Student: The target is the cell division protein SepF from Mycoplasmatota, possibly one domain of it: MFGKKRKETKPKTLLTSFDLMQTKTVLSSDELLDLCDVILGGRALLANFERIPVAEANRMLAFLSGAVYALNGQVHQTGPHTFLFAGEKEYLDGTLKQYIEDVK

The starting antibody Fv is: VH: EVQLQQSGPELVKPGASVKVSCKASGYTFTDYAMYWVKQNHGESLEWIAYIFPDLDVAFYNQKFQGKATVTLDKSSSTAFMHLNSLTSEDSAVYYCARGLFQLQFWGQGTLVTVSA VL: QAVVTQESALTTSPGETVTLTCRSSTGAITEFHAVNWVQEKPDHLFSGLIGVTNKRLPGVPARFSGSLTGDKAVLTITGAQTEDEAIYFCALSGNALRVFGGGTKLTVL

The two are predicted to dock like this:
């Protein structure tokens, strides 16, 4: 299977998981459920937590990581205060993986 | 040392096709996307496509859908771009570059000239 | 269609600090645009300087830095040198944009 050319699995949309990714500078923990809805709705979330207290950010990270876990996804830290959250299906086209590698 | 070595210049007639190669060395070929860029006579740059060698999946700028096809050969660490149905508007220098969000290493460019 | 605008040309002198700017017609440039800065030296010699807004790429001299200021991305060359004479492109690769700027020709006299 590995190294075999992929069959015609082109999506209906021309947009990649990275193109559809929701970006957010988080200003309040009141945004938590809206951010969770992004992930559950099948979009990657790239969120920056620099503007809220660390304890509050850690609670939000724990909650959002739980949603990602339920989707068999992955959470990646992409900067000092920036994290990428996505379900398993969002990693399939390779664009999120390449972004994560490029920010290292 | 990372190197991207592109094939030589092409002089072709309208309606013809060309295939540009980009041979990579000095890094693990399957770890990075290969990015393709068009430069119109020393002017603006336009992205064409990128391809992930480990997935063999390519993505295209809508402007180049049907014009460009990118492929690769993992055994030779070489990426390819095929341009079809050439017109004078396709005359440009074409580059490969390693990566997608950090474009550190570029090929030397391939001049394609379409002349009646 | 998004248009990314850069100064067409700038002139500086060796030792001076020069800033190059990059603006998007779609609004403010943020960290989410994953801005690249690329240098073109004579005879189509391209190399990357900055990736993901402000990350100086390996081997790039410390005088090059990338940042966001107001609504724009900025490349700063602190103590320009004669070998810095080149064309500099910014590229946006995020927040639904994938586009190069028109390039800035930097002359160092």

How does it sit?

Tutor: The structures are predicted and the binding outcomes are computed from them, not measured. Numbering runs sequentially along each chain. Antibody residues carry VH or VL, and all others are SepF's.

VH covers the target's C-terminal stretch. VH Phe101 lies against Phe18, Gln98, Tyr99 and Asp102, while CDR-H2 spans Asp93 to Gln98. VL reaches the strands around Thr23 and Asn48 through CDR-L1, and Val103 and Lys104 through CDR-L2. This is our baseline, and each step starts from the best design so far.

Student: The first step is VH F52W with VL F32W. What happens?

Tutor: VH Phe52 rests on Gly94, Thr95 and Gln98, and VL Phe32 on Thr23, Lys24 and Leu46. Predicted binding is weaker. No reliable placement emerges, so the larger rings may fit poorly, though neither can be singled out.

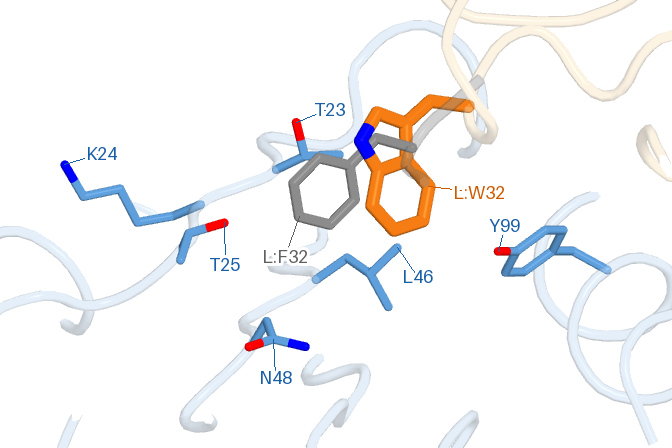
VL F32W near Thr23, Lys24 and Leu46, with the old side chain gray, the new one orange and target residues blue. Each close-up shows one of several predicted models, with close polar atoms joined by dashes; the text goes by what most predictions agree on, which may be fewer bonds.

Student: What about VH D54E/Q102K with VL E31I?

Tutor: VH Asp54 forms a salt bridge with Lys97, VH Gln102 hydrogen-bonds to Asp102's backbone, and VL Glu31 to Asn48. The modelled interface improves greatly, and all three carry forward. VH Glu54 and VH Lys102 preserve those interactions, while VL Ile31 now packs against Asn48, joined by VL Phe32. Positive charge near Asp102 and snugger packing around Asn48 may both help.

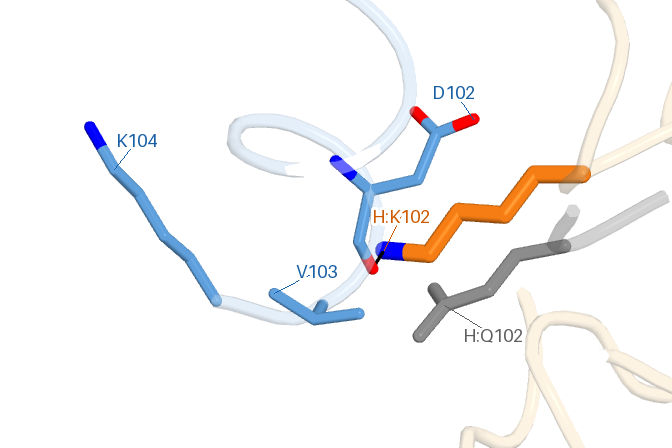
VH Q102K beside Asp102, Val103 and Lys104.

Student: And VH D56I with VL A96H?

Tutor: VH Asp56 has no stable contact, and VL Ala96 only grazes Asp19. The pair is expected to reduce affinity. VH Ile56 stays unengaged, and VL His96 gains a hydrogen bond to Asp19's backbone, so the contacts don't explain the loss.

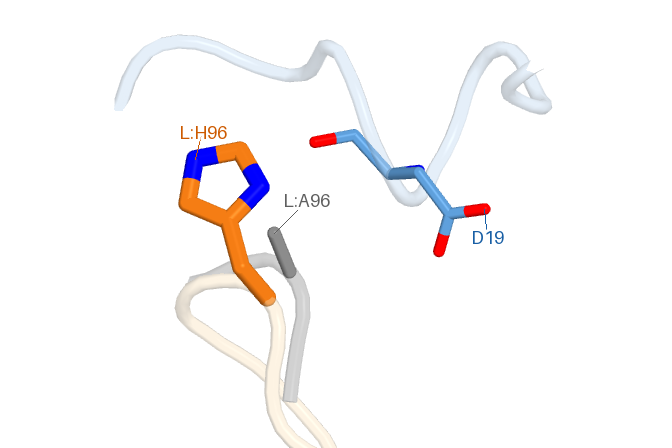
VL A96H beside Asp19.

Student: How does VH F52K/D56E with VL N95L fare?

Tutor: VH Phe52 covers Gly94, Thr95 and Gln98, VH Asp56 is free, and VL Asn95 hydrogen-bonds to Thr23. Predicted binding is much weaker, and the antibody's position becomes uncertain. Lysine may suit that uncharged patch poorly, and leucine's side chain cannot hydrogen-bond.

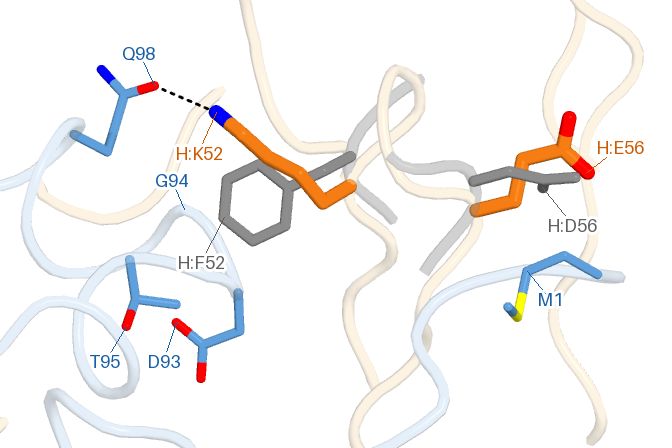
VH F52K/D56E with Asp93, Gly94, Thr95 and Gln98.

Student: What of VH Y32F with VL S93K?

Tutor: VH Tyr32 just brushes Gln98, as VL Ser93 does Phe18. The modelled interface deteriorates sharply, leaving no dependable arrangement. A long, charged side chain beside hydrophobic Phe18 is a plausible cause, but the lost tyrosine hydroxyl could also matter.

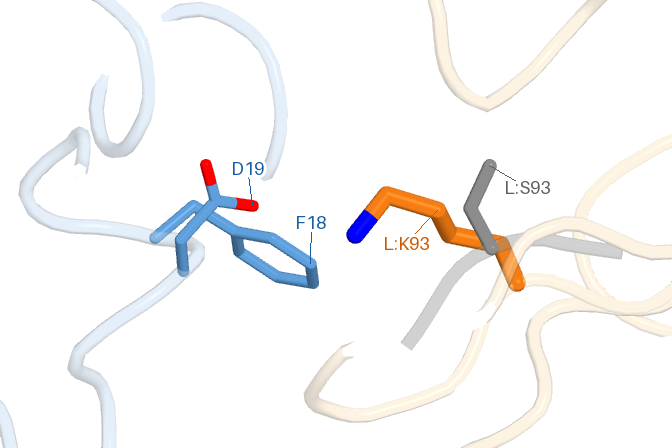
VL S93K near Phe18 and Asp19.

Student: And VH L55Y/V57L, both in CDR-H2?

Tutor: VH Leu55 lies against Asp93, while VH Val57 has no steady partner in this baseline. The step is expected to enhance affinity, and both substitutions stay. VH Tyr55 settles on Gly94, and VH Leu57 takes over Asp93. Glycine leaves its backbone exposed to a flat ring, so the pair probably covers this loop more fully.

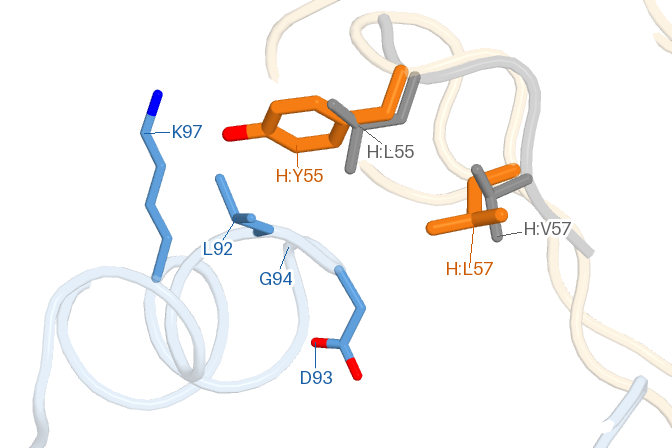
VH L55Y/V57L with Leu92, Asp93, Gly94 and Lys97.

Student: What does VL F32I/S93W do?

Tutor: VL Phe32 spans Thr23, Lys24, Leu46 and Asn48, and VL Ser93 skims Phe18. Predicted binding is far weaker. The antibody shifts, both new residues meet Phe18, and VL Trp93 hydrogen-bonds to Asp19. Meanwhile VL Ile31 loses Asn48 and VL Asn95 loses Thr23. The new contacts apparently cannot replace the hold on the strands.

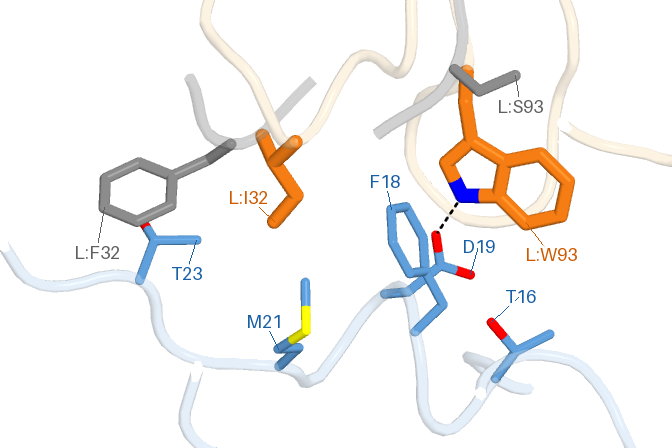
VL F32I/S93W near Phe18, Asp19 and Thr23, with the old binder overlaid on the new pose.

Student: How about VH K102H with VL N95D?

Tutor: VH Lys102 hydrogen-bonds with Asp102, and VL Asn95 with Thr23. The modelled interface deteriorates markedly. Both replacements keep their partners, but VH His102 lacks the bond from its own backbone, and VH Ala33 loses its bond to Gln98. Trading lysine for mostly neutral histidine while adding an acid may be unfavorable against a surface bearing several aspartates.

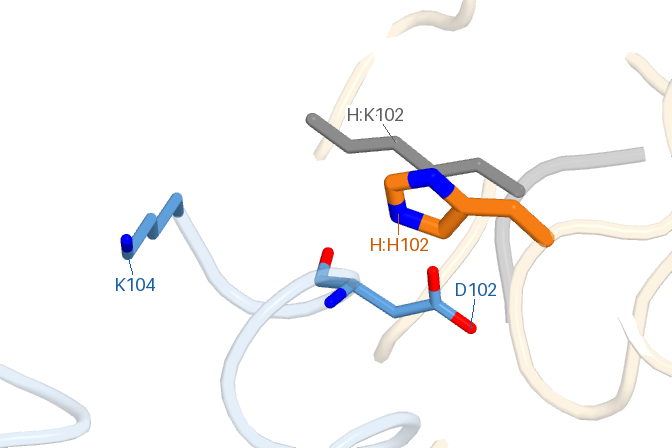
VH K102H beside Asp102 and Lys104.

Student: And VH Y50I/Y55M with VL A96H?

Tutor: VH Tyr50 touches Thr95, VH Tyr55 covers Gly94, and VL Ala96 grazes Asp19. This is expected to reduce affinity. VL His96 again bonds to Asp19's backbone, but VH Ile50 loses steady contact and VH Met55 only skims the loop. Thinner CDR-H2 packing may contribute, although the histidine also appears in an earlier setback.

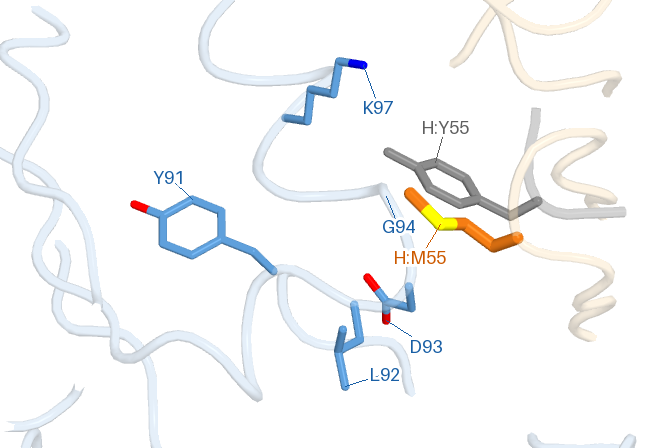
VH Y55M near Leu92, Asp93 and Gly94.

Student: What happens with VH F101K and VL V52R?

Tutor: VH Phe101 nestles among Phe18, Gln98, Tyr99 and Asp102, and VL Val52 meets Asp102 and Val103. Predicted binding is much weaker, with no trustworthy pose. Despite the nearby acid, these positions probably need hydrophobic packing more than positive charge.

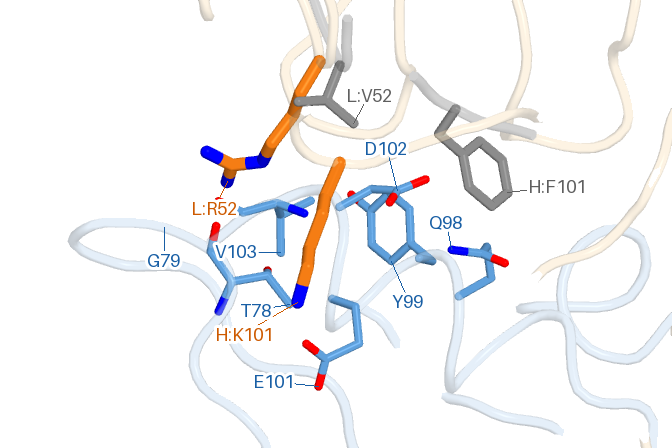
VH F101K and VL V52R near Tyr99, Asp102 and Val103, with the variant overlaid on the earlier pose.

Student: And VL I31D/F32Y?

Tutor: Both old residues touch Asn48, and VL Phe32 also reaches Thr23, Lys24 and Leu46. The step is expected to reduce affinity substantially. VL Asp31 finds no stable partner, VL Tyr32 keeps only Thr23 and Leu46, and VL Asn95 loses its Thr23 bond. Added polarity seems to loosen packing on the strands.

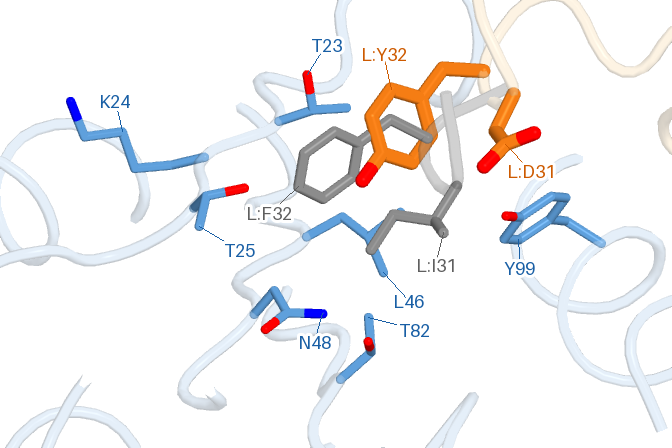
VL I31D/F32Y with Thr23, Lys24, Leu46 and Asn48.

Student: What about VH D31Q/F59Y with VL V52Y?

Tutor: VH Asp31 brushes Gln98, VH Phe59 rests on Thr16 and Asp93, and VL Val52 on Asp102 and Val103. The modelled interface deteriorates considerably. VH Gln31 changes little, VH Tyr59 loses Asp93, and VL Tyr52 gives up Asp102 while hydrogen-bonding to Tyr99. A salt bridge from VL Arg98 to Asp19 also disappears. The extra bulk may unsettle the fit.

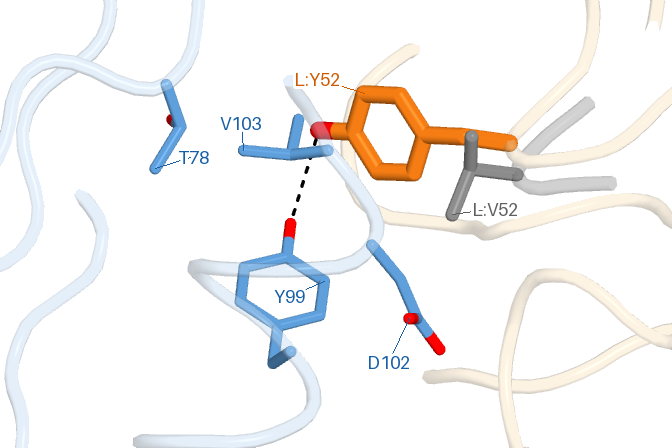
VL V52Y near Tyr99, Asp102 and Val103.

Student: How does VH Y32K/F52I fare?

Tutor: VH Tyr32 hardly reaches Gln98, while VH Phe52 lies on Gly94, Thr95 and Gln98. Predicted binding is stronger, making this the baseline. VH Lys32 forms a salt bridge with Asp102, VH Ile52 retains Gly94 and Thr95, and Gln98 gains contacts with VH Leu100 and the backbone of VH Asp31. The charge pair plausibly helps while isoleucine preserves enough packing, but their effects aren't separated.

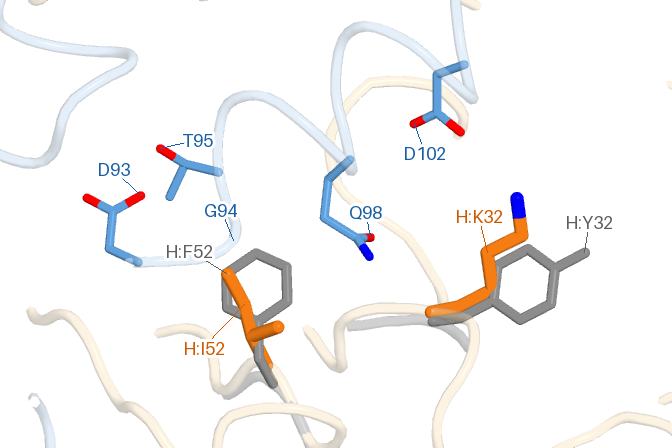
VH Y32K/F52I with Gly94, Thr95, Gln98 and Asp102.

Student: And VH Y50N/L57A?

Tutor: VH Tyr50 contacts Thr95, and VH Leu57 contacts Asp93. Predicted binding is about the same, so the baseline stands. Both contacts fade and the VH Lys32 salt bridge goes, but VH Tyr55 spreads onto Leu92, Asp93 and Lys97, perhaps compensating.

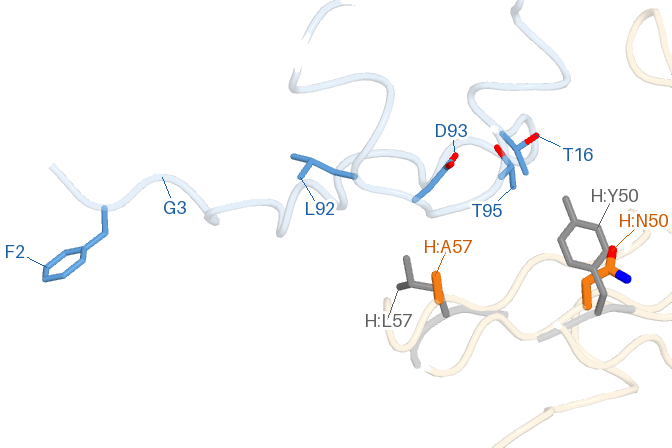
VH Y50N/L57A near Thr16, Asp93 and Thr95.

Student: What does VH F101L with VL I31G do?

Tutor: VH Phe101 sits against Phe18, Gln98, Tyr99 and Asp102, and VL Ile31 against Asn48. The pair is expected to reduce affinity greatly. The antibody moves, VH Leu101 loses Gln98, VL Gly31 has no lasting contact, and VH Lys32 parts from Asp102. The smaller residues probably leave too little packing to hold the orientation.

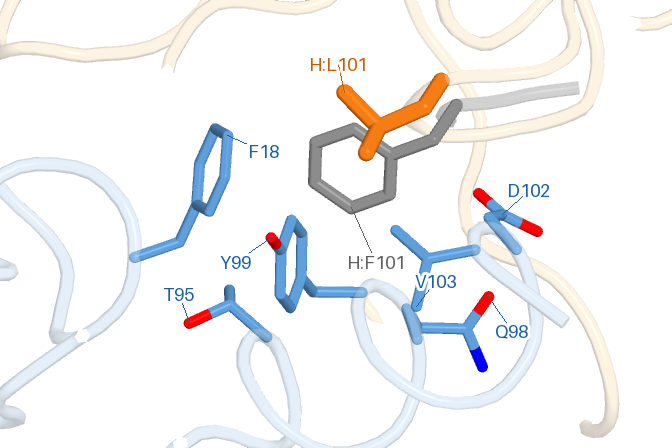
VH F101L among Phe18, Gln98, Tyr99 and Asp102.

Student: And VH A33N/K102N with VL G94W?

Tutor: VH Ala33's backbone bonds to Gln98, VH Lys102 bonds with Asp102 and Lys104, and VL Gly94 grazes Phe18. Predicted binding is far weaker. Neither asparagine keeps those hydrogen bonds, VL Trp94 makes only glancing contact, and the VH Lys32 salt bridge breaks. VL Asn95 gains bonds to the backbones of Asp19 and Met21, apparently too little to offset the losses.

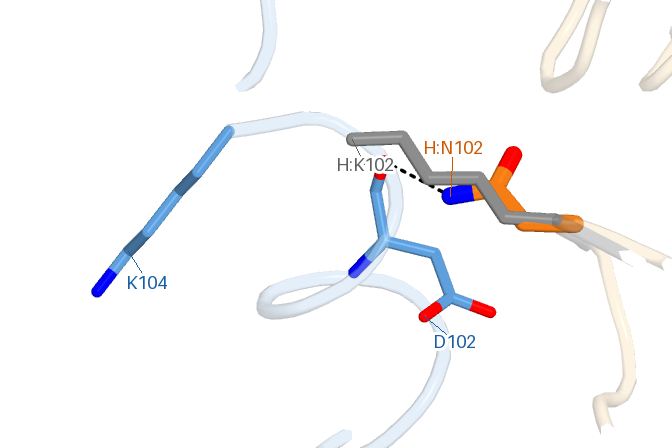
VH K102N beside Asp102 and Lys104.

Student: Which design comes out best overall?

Tutor: The one carrying VH Y32K/F52I/D54E/L55Y/V57L/Q102K and VL E31I. Its interface is confidently modelled, and its predicted binding is far stronger than at the start: VH: EVQLQQSGPELVKPGASVKVSCKASGYTFTDKAMYWVKQNHGESLEWIAYIIPEYDLAFYNQKFQGKATVTLDKSSSTAFMHLNSLTSEDSAVYYCARGLFKLQFWGQGTLVTVSA VL: QAVVTQESALTTSPGETVTLTCRSSTGAITIFHAVNWVQEKPDHLFSGLIGVTNKRLPGVPARFSGSLTGDKAVLTITGAQTEDEAIYFCALSGNALRVFGGGTKLTVL

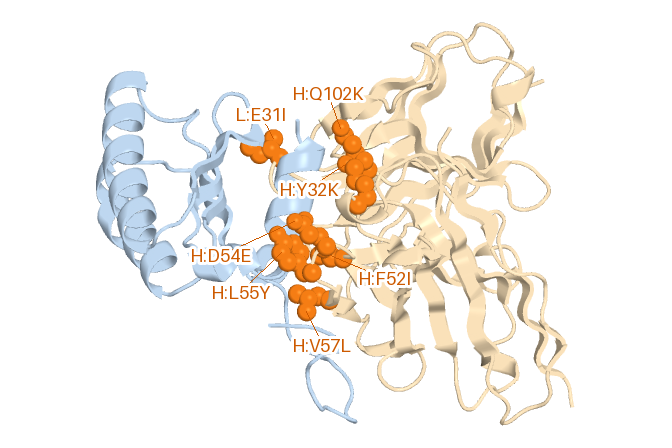
The whole final complex, with SepF pale blue, the antibody pale orange and side chains that differ from the start as orange spheres.

Student: So what does this target want from a binder?

Tutor: The substitutions come in groups, so individual preferences are inferences. The predictions favor phenylalanine at VH 101 against Phe18 and Tyr99, and at VL 32 against the strands, supported by aliphatic VL Ile31 on Asn48 and compact VL Val52 on Val103.

They also favor complementary charges, with lysines at VH 32 and VH 102 near Asp102 and an acid at VH 54 facing Lys97. Hydrogen bonds run from the CDR-H1 backbone to Gln98 and from VL Asn95 to Thr23. Over Asp93 to Thr95, uncharged packing from VH Ile52 and VH Tyr55 fits well, while VH 50 and VH 57 tolerate shrinking together.

They disfavor combinations that put charge into the packing positions, shrink either key phenylalanine, or add bulk at VL 52, VL 93 or VL 94. In these models, a new hydrogen bond seldom pays for disturbing the existing fit.